The target was an acyl-CoA hydrolase from Lacticaseibacillus.

Target sequence: MKSSETLATATFRIFPKQLNNHGTVFGGQMMAWLDDVTSVSAQRFARAEIVTGSFDHIRFEQPAKIGDALEIQTYVTGVGTRSLEVFAKLIGEHLMTGERFLVGTAFATYVVVGPDYVAPSLAYDTVEAQAVHAGYAERRSQGKLAVDLDLS

Starting binder sequence: SGRTDLDYPGAERPPELKELVNQVLGELNRLGFQRNREIFFQVVGEFMDVIDSGDPARIAALREKYARLLAALRRS

In silico complex, binder last:
């Protein structure tokens, strides 16, 4: 399987009900959208029952506002025995000009549940996917940075 | 440890709240994301809203709220 074959994309128009008091998209709404879209990529890869295990490395760069569209693009960037990593880009578009900008990025970890799962092999078939995957092992280990290295 | 790497523009003022939020989110992941999903999303949303407000009183109140929440999560 190729990482590009796990690509899920959704586009949302920004309406006033989705804005916080400062005219930017409410963060809880963006997280709900991220969870929905990343789950599609995870399901496409695993073809098995999955649950979200965590979100991490949530980086917001620039807010989406009224007059913008928010596009969420997700694909699988790392594979374990019963787990997988999904990378998400949140891309804003100024609808009046067509200018696109980075709203943020995030990583979701999904866990495959149930018996008889064998993880498919995955090829990282774009330059971006290869670059993101190169950091997978380090992201997976950073969930627990042991600072208690010497207790003697 | 249960610590995440959340960042948001303006979060370095104050950096203490960002660090605390990351510890809270890390504990929510460690204790079980599925049962803590709504709280996780709420914490992200509240953090962003309070940082966007720039209001020192709201920042201080959220810092106290999350300090108590973190202590409770670490006891469970």
């Amino acid at each position: 399987m190729k990482s590009s074959e796990t690509l899920a994309t959704a586009t949302f128009r920004i309406f006033p009900k989705q804005l916080n008091n400062h005219g930017t998209v409410f963060g809880g709404q963006m997280m709900a959208w991220l969870d929905d879209v990343t789950s599609v990529s995870a399901q496409r890869f695993a073809r098995a029952e999955i649950v979200t295990g965590s979100f991490d490395h949530i980086r917001f760069e620039q807010p989406a506002k009224i007059g913008d569209a928010l596009e969420i693009q997700t694909y699988v960037t790392g594979v374990g025995t019963r787990s997988l990593e999904v990378f998400a880009k949140l891309i804003g578009e100024h609808l009046m000009t067509g200018e696109r900008f980075l709203v943020g990025t995030a990583f979701a970890t999904y866990v495959v549940v149930g018996p008889d799962y064998v993880a498919p092999s995955l090829a990282y078939d774009t330059v971006e996917a290869q670059a993101v995957h190169a950091g997978y092992a380090e992201r997976r280990s950073q969930g627990k940075l042991a600072v208690d290295l010497d207790l003697s | 440890s249960g610590r995440t790497d959340l960042d948001y523009p303006g979060a370095e003022r104050p950096p203490e709240l960002k660090e605390l939020v990351n510890q809270v989110l890390g504990e929510l992941n460690r204790l079980g994301f599925q049962r803590n999903r709504e709280i996780f999303f709420q914490v992200v949303g509240e953090f962003m809203d309070v940082i966007d407000s720039g209001d020192p009183a709201r920042i201080a109140a959220l810092r106290e709220k999350y300090a108590r929440l973190l202590a409770a999560l670490r006891r469970s």

All structures and effects on binding described here were computed, and none has been tested by experiment.

## Variant 1

The verdict on Y8->H + N29->D + F33->Y was a severely impaired predicted binder. No reliable complex emerged. In the starting design, binder Y8 lay against target F60, binder N29 hydrogen-bonded to the backbone of target F55, and binder F33 covered the target strand from T52 to F55. Aspartate lacks the amide hydrogen-bond donor of asparagine, and tyrosine may have crowded the strand, but the three effects could not be separated.

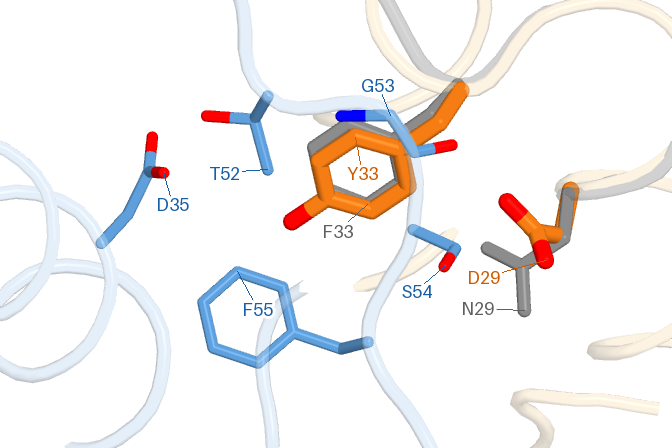
F33->Y and N29->D are overlaid on the earlier pose near target T52 to F55, with old side chains gray, new ones orange and target residues blue. In every panel, a dashed line is a polar contact in that particular model; some don't hold up in repeat predictions, and the text doesn't count them.

## Variant 2

Swapped into the incumbent, L6->K + F41->L + R58->W was predicted to impair binding sharply. The binder could not be placed with confidence. Its L6 had rested on target I58 and F60, its F41 had met target M31, A32 and D35, and its R58 had no consistent contact. A charged lysine on the greasy I58/F60 patch was a plausible cause.

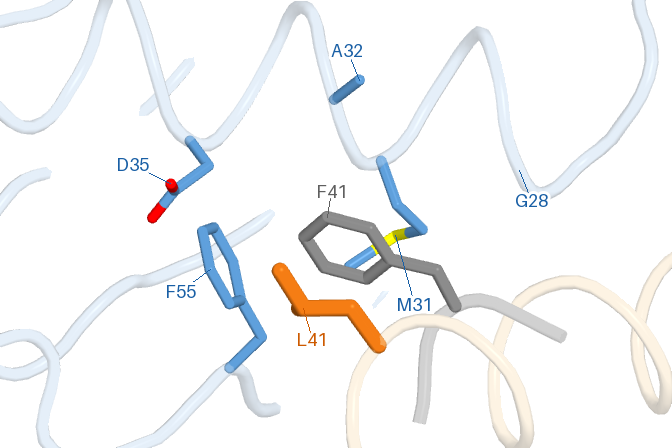
F41->L is shown beside target G28, M31, A32, D35 and F55.

## Variant 3

In the S1->P + N29->E + Q34->E variant, the predicted interaction was greatly weakened. The binding geometry became uncertain. Binder S1 had no regular partner, but binder N29 and Q34 had hydrogen-bonded to the backbone of target F55 and T52, respectively. Glutamate cannot donate a hydrogen bond to a backbone carbonyl, which may explain the loss.

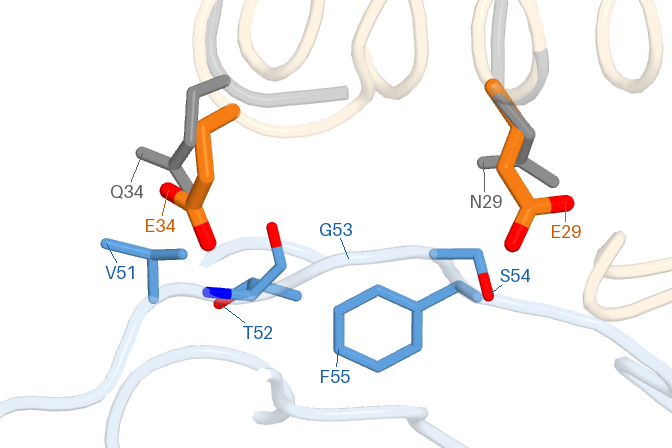
N29->E and Q34->E are overlaid on the earlier pose along target V51 to F55.

## Variant 4

L6->M + R37->E + D52->T was judged a far poorer binder in prediction. No dependable pose remained. Binder R37, in the second helix, had formed a salt bridge with target D35, so glutamate probably turned attraction into repulsion. The other mutations altered the binder's contact with target I58 and F60 and replaced its hydrogen-bonding partner for target N20 and T24.

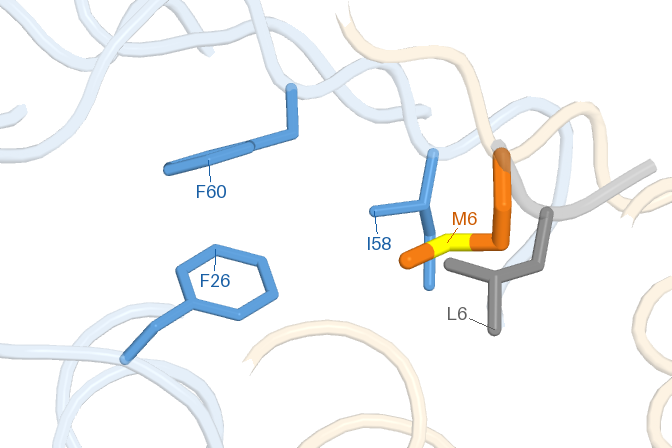
L6->M is shown with target F26, I58 and F60.

## Variant 5

Introduced into the incumbent, D5->S + D7->Y + G45->D boosted predicted binding. All three mutations were carried forward.

Binder D5 and D7, in the N-terminal loop, gave up their salt bridges to target R59, but the loop kept its backbone pairing with target I58 and F60. Binder S5 added a backbone hydrogen bond to target H57, and binder Y7 lay across target R59 and E61. In the second helix, where glycine had only grazed the target, binder D45 met target F26 and hydrogen-bonded to the backbone of G27. A carboxylate suits the exposed backbone amides at the start of a helix, so this bond may have contributed. The salt bridges to R59 appeared dispensable in this combination.

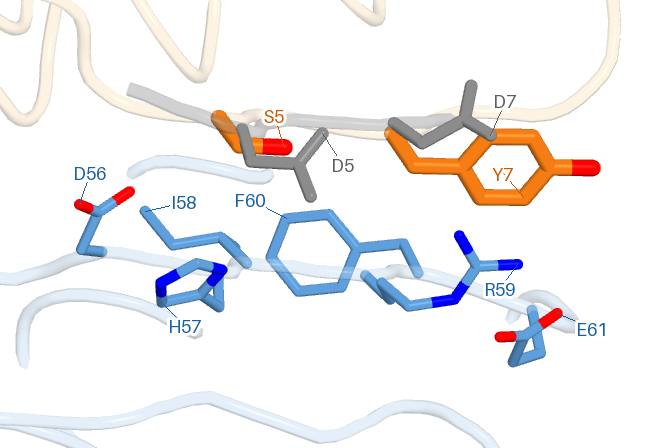
D5->S and D7->Y are shown along target D56 to E61.

## Variant 6

With L6->F + N29->Q + F41->L, the modeled interaction was much weaker. Each mutation kept the chemical class of its residue but changed its size, against target I58 and F60, S54 and F55, and M31, A32 and D35, respectively. No trustworthy complex formed, and the earlier contacts did not reveal why.

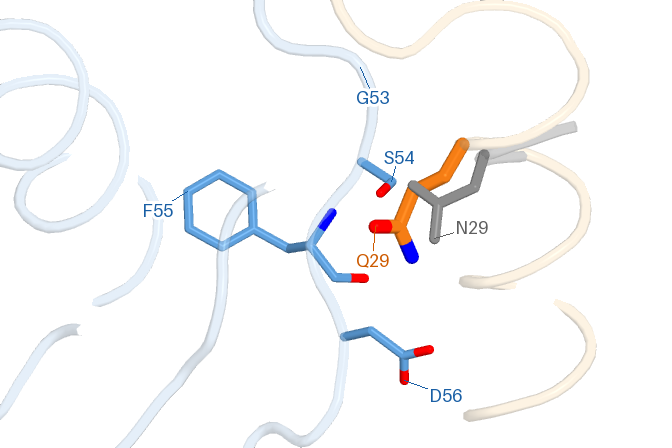
N29->Q is overlaid on the earlier pose beside target G53 to D56.

## Variant 7

The predicted verdict on G2->A + L6->M + D52->N was a strongly impaired binder. The binder settled in a different position. Its M6 touched target F60 but no longer reached I58, suggesting that flexible methionine filled this patch less well than leucine. Binder N52 stayed against target H22, while binder A2 only brushed target R59.

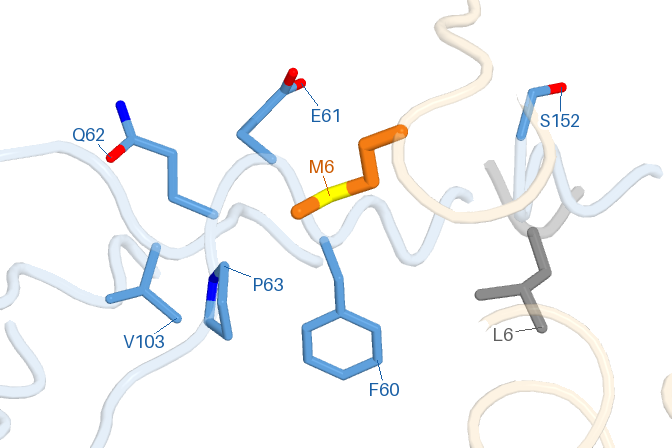
L6->M is shown near target F60 to P63, V103 and S152, with the old binder overlaid on the new pose.

## Variant 8

Placed in the incumbent, R3->I + L6->Q + F33->H was expected to impair binding severely. No convincing pose was found. Binder R3 had been peripheral, whereas binder L6 and F33 supplied nonpolar surface against target I58, F60 and the T52 to F55 strand. Making both more polar probably weakened that packing.

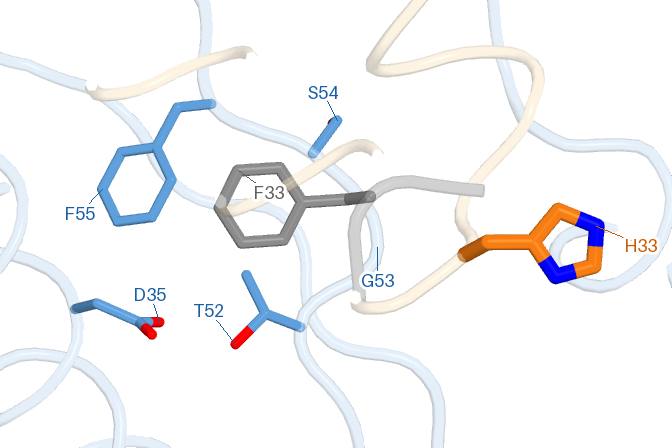
F33->H is overlaid on the earlier pose near target D35 and T52 to F55.

## Variant 9

In the S5->H + G26->K + R30->I variant, the computed interaction was markedly weakened. Binder H5 kept the backbone pairing with target I58 but lost the hydrogen bonds that serine had made with target D56 and H57. Binder positions 26 and 30, in the first helix, stayed clear of the target. Looser pairing was the most visible explanation, although effects on the binder's fold could not be excluded.

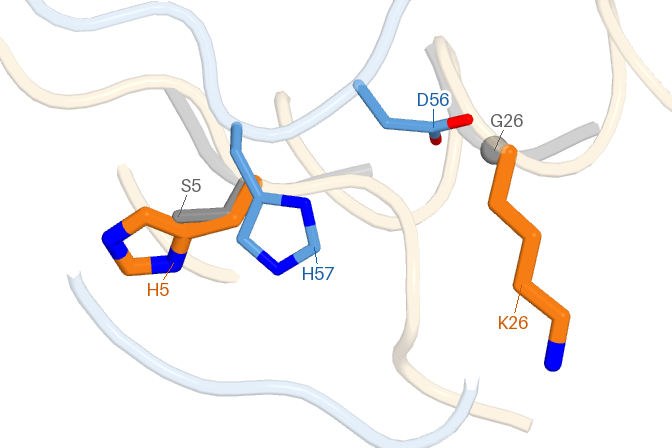
S5->H and G26->K are shown with target D56 and H57.

## Variant 10

S1->V + F33->D + D45->E was rated a much worse predicted binder. The complex could not be modeled reliably. Aspartate at binder position 33 removed the ring from the target strand and brought negative charge near target D35. Glutamate at binder position 45 may have been too long to hold the bond to target G27. Binder S1 had made only a glancing contact.

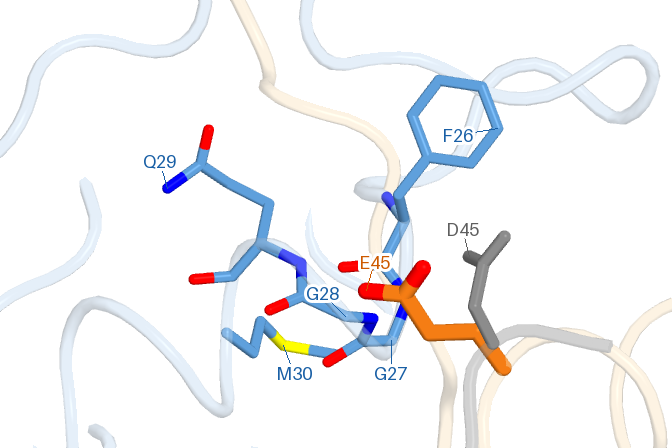
D45->E is overlaid on the earlier pose beside target F26 to M30.

## Variant 11

Swapped into the incumbent, T4->V + L6->F + F41->L strengthened predicted binding. This variant became the new incumbent.

Binder V4 remained against target D56, and binder F6 presented an aromatic ring to target I58 and F60. Binder L41 kept target M31 and A32, gained G28 and no longer touched D35, arguably a better setting for a nonpolar side chain. Variant 6 had also contained L6->F + F41->L, with N29->Q in place of T4->V, so the value of this pair depended on its context.

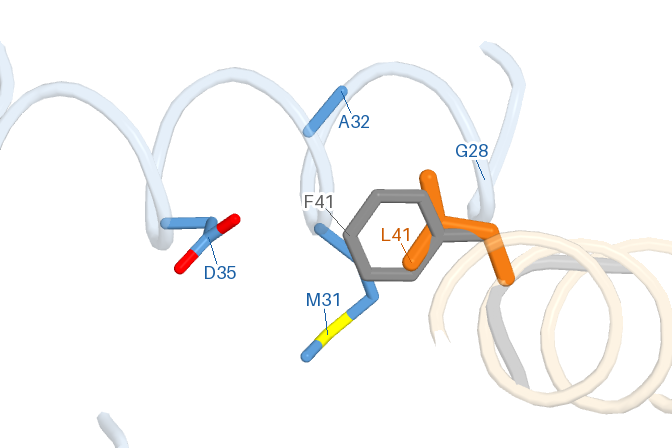
F41->L is shown against target G28, M31, A32 and D35.

## Variant 12

With G2->A + N29->Q + V44->M, the predicted interaction was far weaker. No pose could be trusted. Binder V44 had sat against target G27 and M31, where a longer methionine may have been hard to accommodate. Glutamine also lengthened the side chain facing target F55, while binder G2 had been away from the interface.

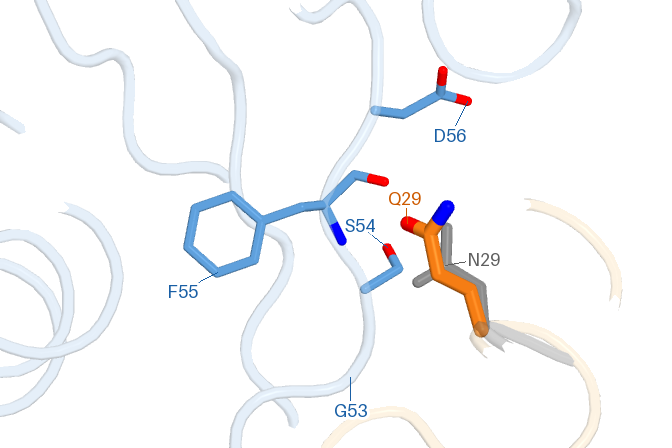
N29->Q is overlaid on the earlier pose next to target G53 to D56.

## Variant 13

The verdict on N29->Q + D52->E + Y66->F was a greatly impaired predicted binder. Binder Q29 retained the hydrogen bond to the backbone of target F55, binder E52 gained hydrogen bonds to target N20 and T24, and binder F66 remained off the interface. Elsewhere, binder Y7 lost target E61, binder F33 lost target S54, and binder Q34 lost its bond to the backbone of target T52. This mix of gains and losses did not account for so large a decline.

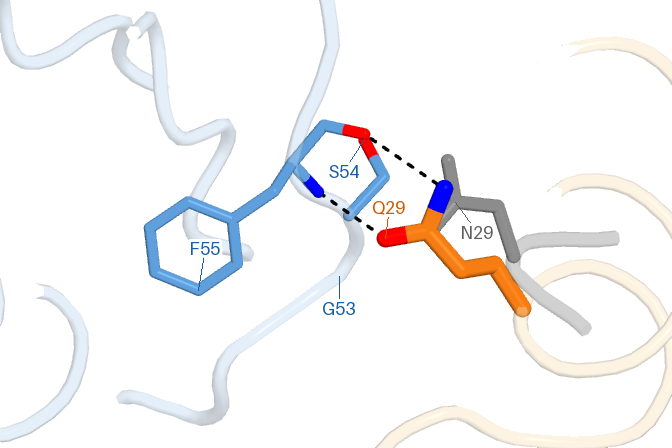
N29->Q is shown beside target G53, S54 and F55.

## Variant 14

Introduced into the incumbent, N29->Q + V44->M + D52->E sharply reduced predicted binding. Binder M44 kept target G27 and M31 and extended to F60, and the other contacts changed as in variant 13. Methionine could therefore fit, but its extra reach did not rescue the shared N29->Q + D52->E pair.

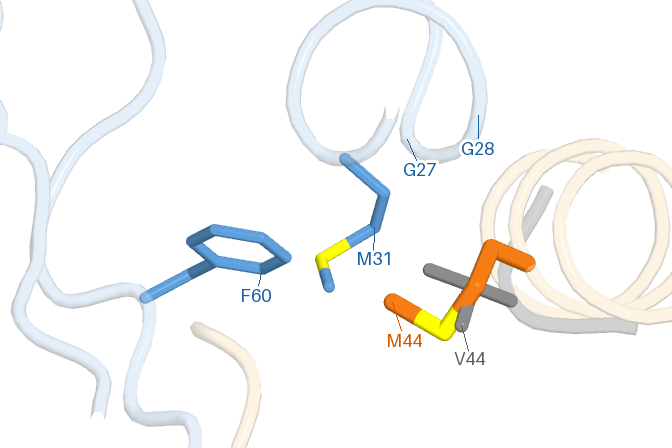
V44->M is shown among target G27, G28, M31 and F60.

## Variant 15

In the V4->P + F6->M + R37->M variant, the modeled interaction was severely weakened. The binder had no well-defined placement. Methionine at binder position 37 could not form the salt bridge with target D35, and methionine at position 6 removed the ring from target I58 and F60. Proline may also have distorted the binder loop beside target D56.

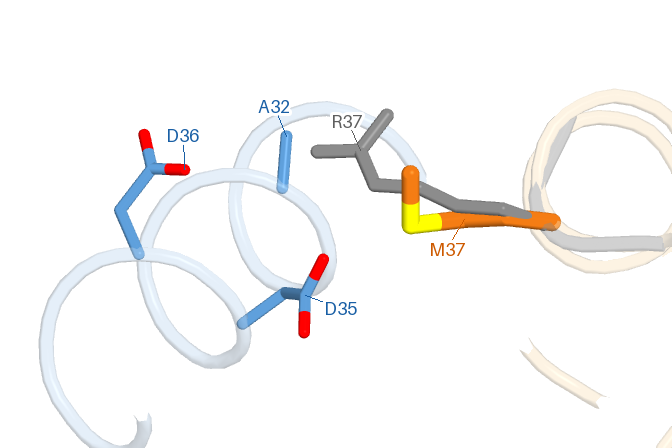
R37->M is overlaid on the earlier pose near target A32, D35 and D36.

## Variant 16

G2->A + P14->A + N29->Q was judged an improved binder in prediction. All three mutations were retained.

Binder Q29 kept asparagine's contact with target S54 and its bond to the backbone of F55, and now also lay against F55. Binder V4 gained target I58, and binder D45 gained a hydrogen bond to the backbone of target G28, although binder F33, Q34 and F40 each lost contact with part of the target strand. Neither alanine touched the target, so any benefit from them was presumably indirect. N29->Q had appeared in several losing variants and could not be credited alone. Variant 12 differed only in having V44->M instead of P14->A, which pointed to a cost from the former, a benefit from the latter, or both.

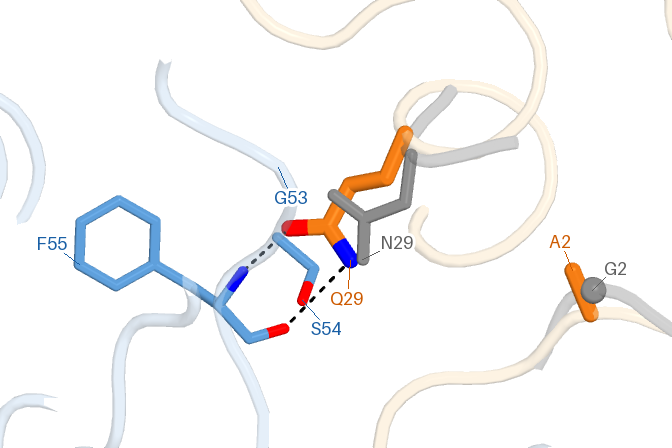
N29->Q and G2->A are shown with target G53, S54 and F55.

## Variant 17

Swapped into the incumbent, R37->S + L41->R + D52->E greatly impaired predicted binding. The binder moved on the target. Its S37 lost target D35 and A32, and its R41 kept only target G28, leaving the nonpolar M31 and A32. Binder E52 again hydrogen-bonded to target N20 and T24, but these peripheral bonds apparently could not offset the central losses.

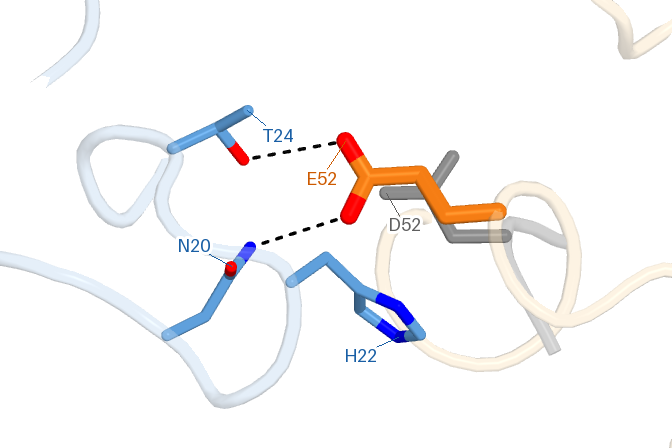
D52->E is shown with target N20, H22 and T24.

## Final design and target preferences

Variant 16 was the best design overall, with a confidently modeled interface and far better predicted binding than the start. It carried G2->A + T4->V + D5->S + L6->F + D7->Y + P14->A + N29->Q + F41->L + G45->D.

Final binder sequence: SARVSFYYPGAERAPELKELVNQVLGELQRLGFQRNREIFLQVVDEFMDVIDSGDPARIAALREKYARLLAALRRS

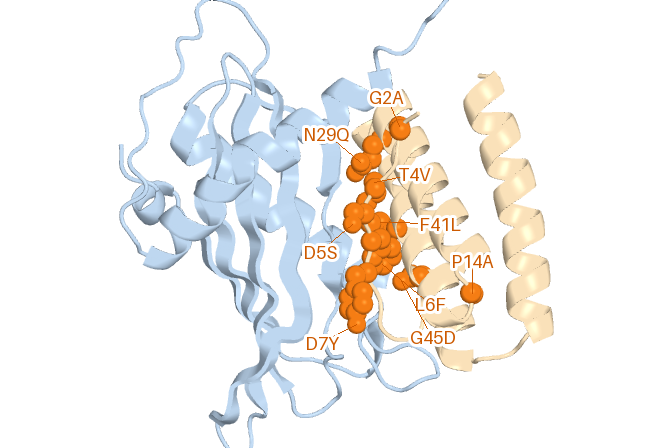
The whole final complex is shown with the target pale blue, the binder pale orange and side chains that differ from the start as orange spheres.

Because every variant combined mutations, the preferences at single positions remained inferences. The predictions favored a binder loop paired backbone to backbone with target H57, I58 and F60. This loop carried valine at position 4, a small serine at 5, phenylalanine at 6 over target I58 and F60, and tyrosines at 7 and 8. From the binder's helices, they favored a neutral amide at 29 for the backbone of target F55, phenylalanine at 33 against the same strand, and arginine at 37 for target D35. Nonpolar binder residues F40, L41, V44 and M48 covered the surface around target G27, M31 and F60, while binder D45 engaged the backbone of target G27 and G28.

The predictions disfavored variants with polar residues or methionine at binder position 6, acids at 29, arginine at 41, methionine at 44, or any tested replacement of F33, R37 or D52. Extra hydrogen bonds to target N20 and T24 brought no evident reward. The favored designs preserved the backbone pairing, the nonpolar core and the salt bridge to target D35 together.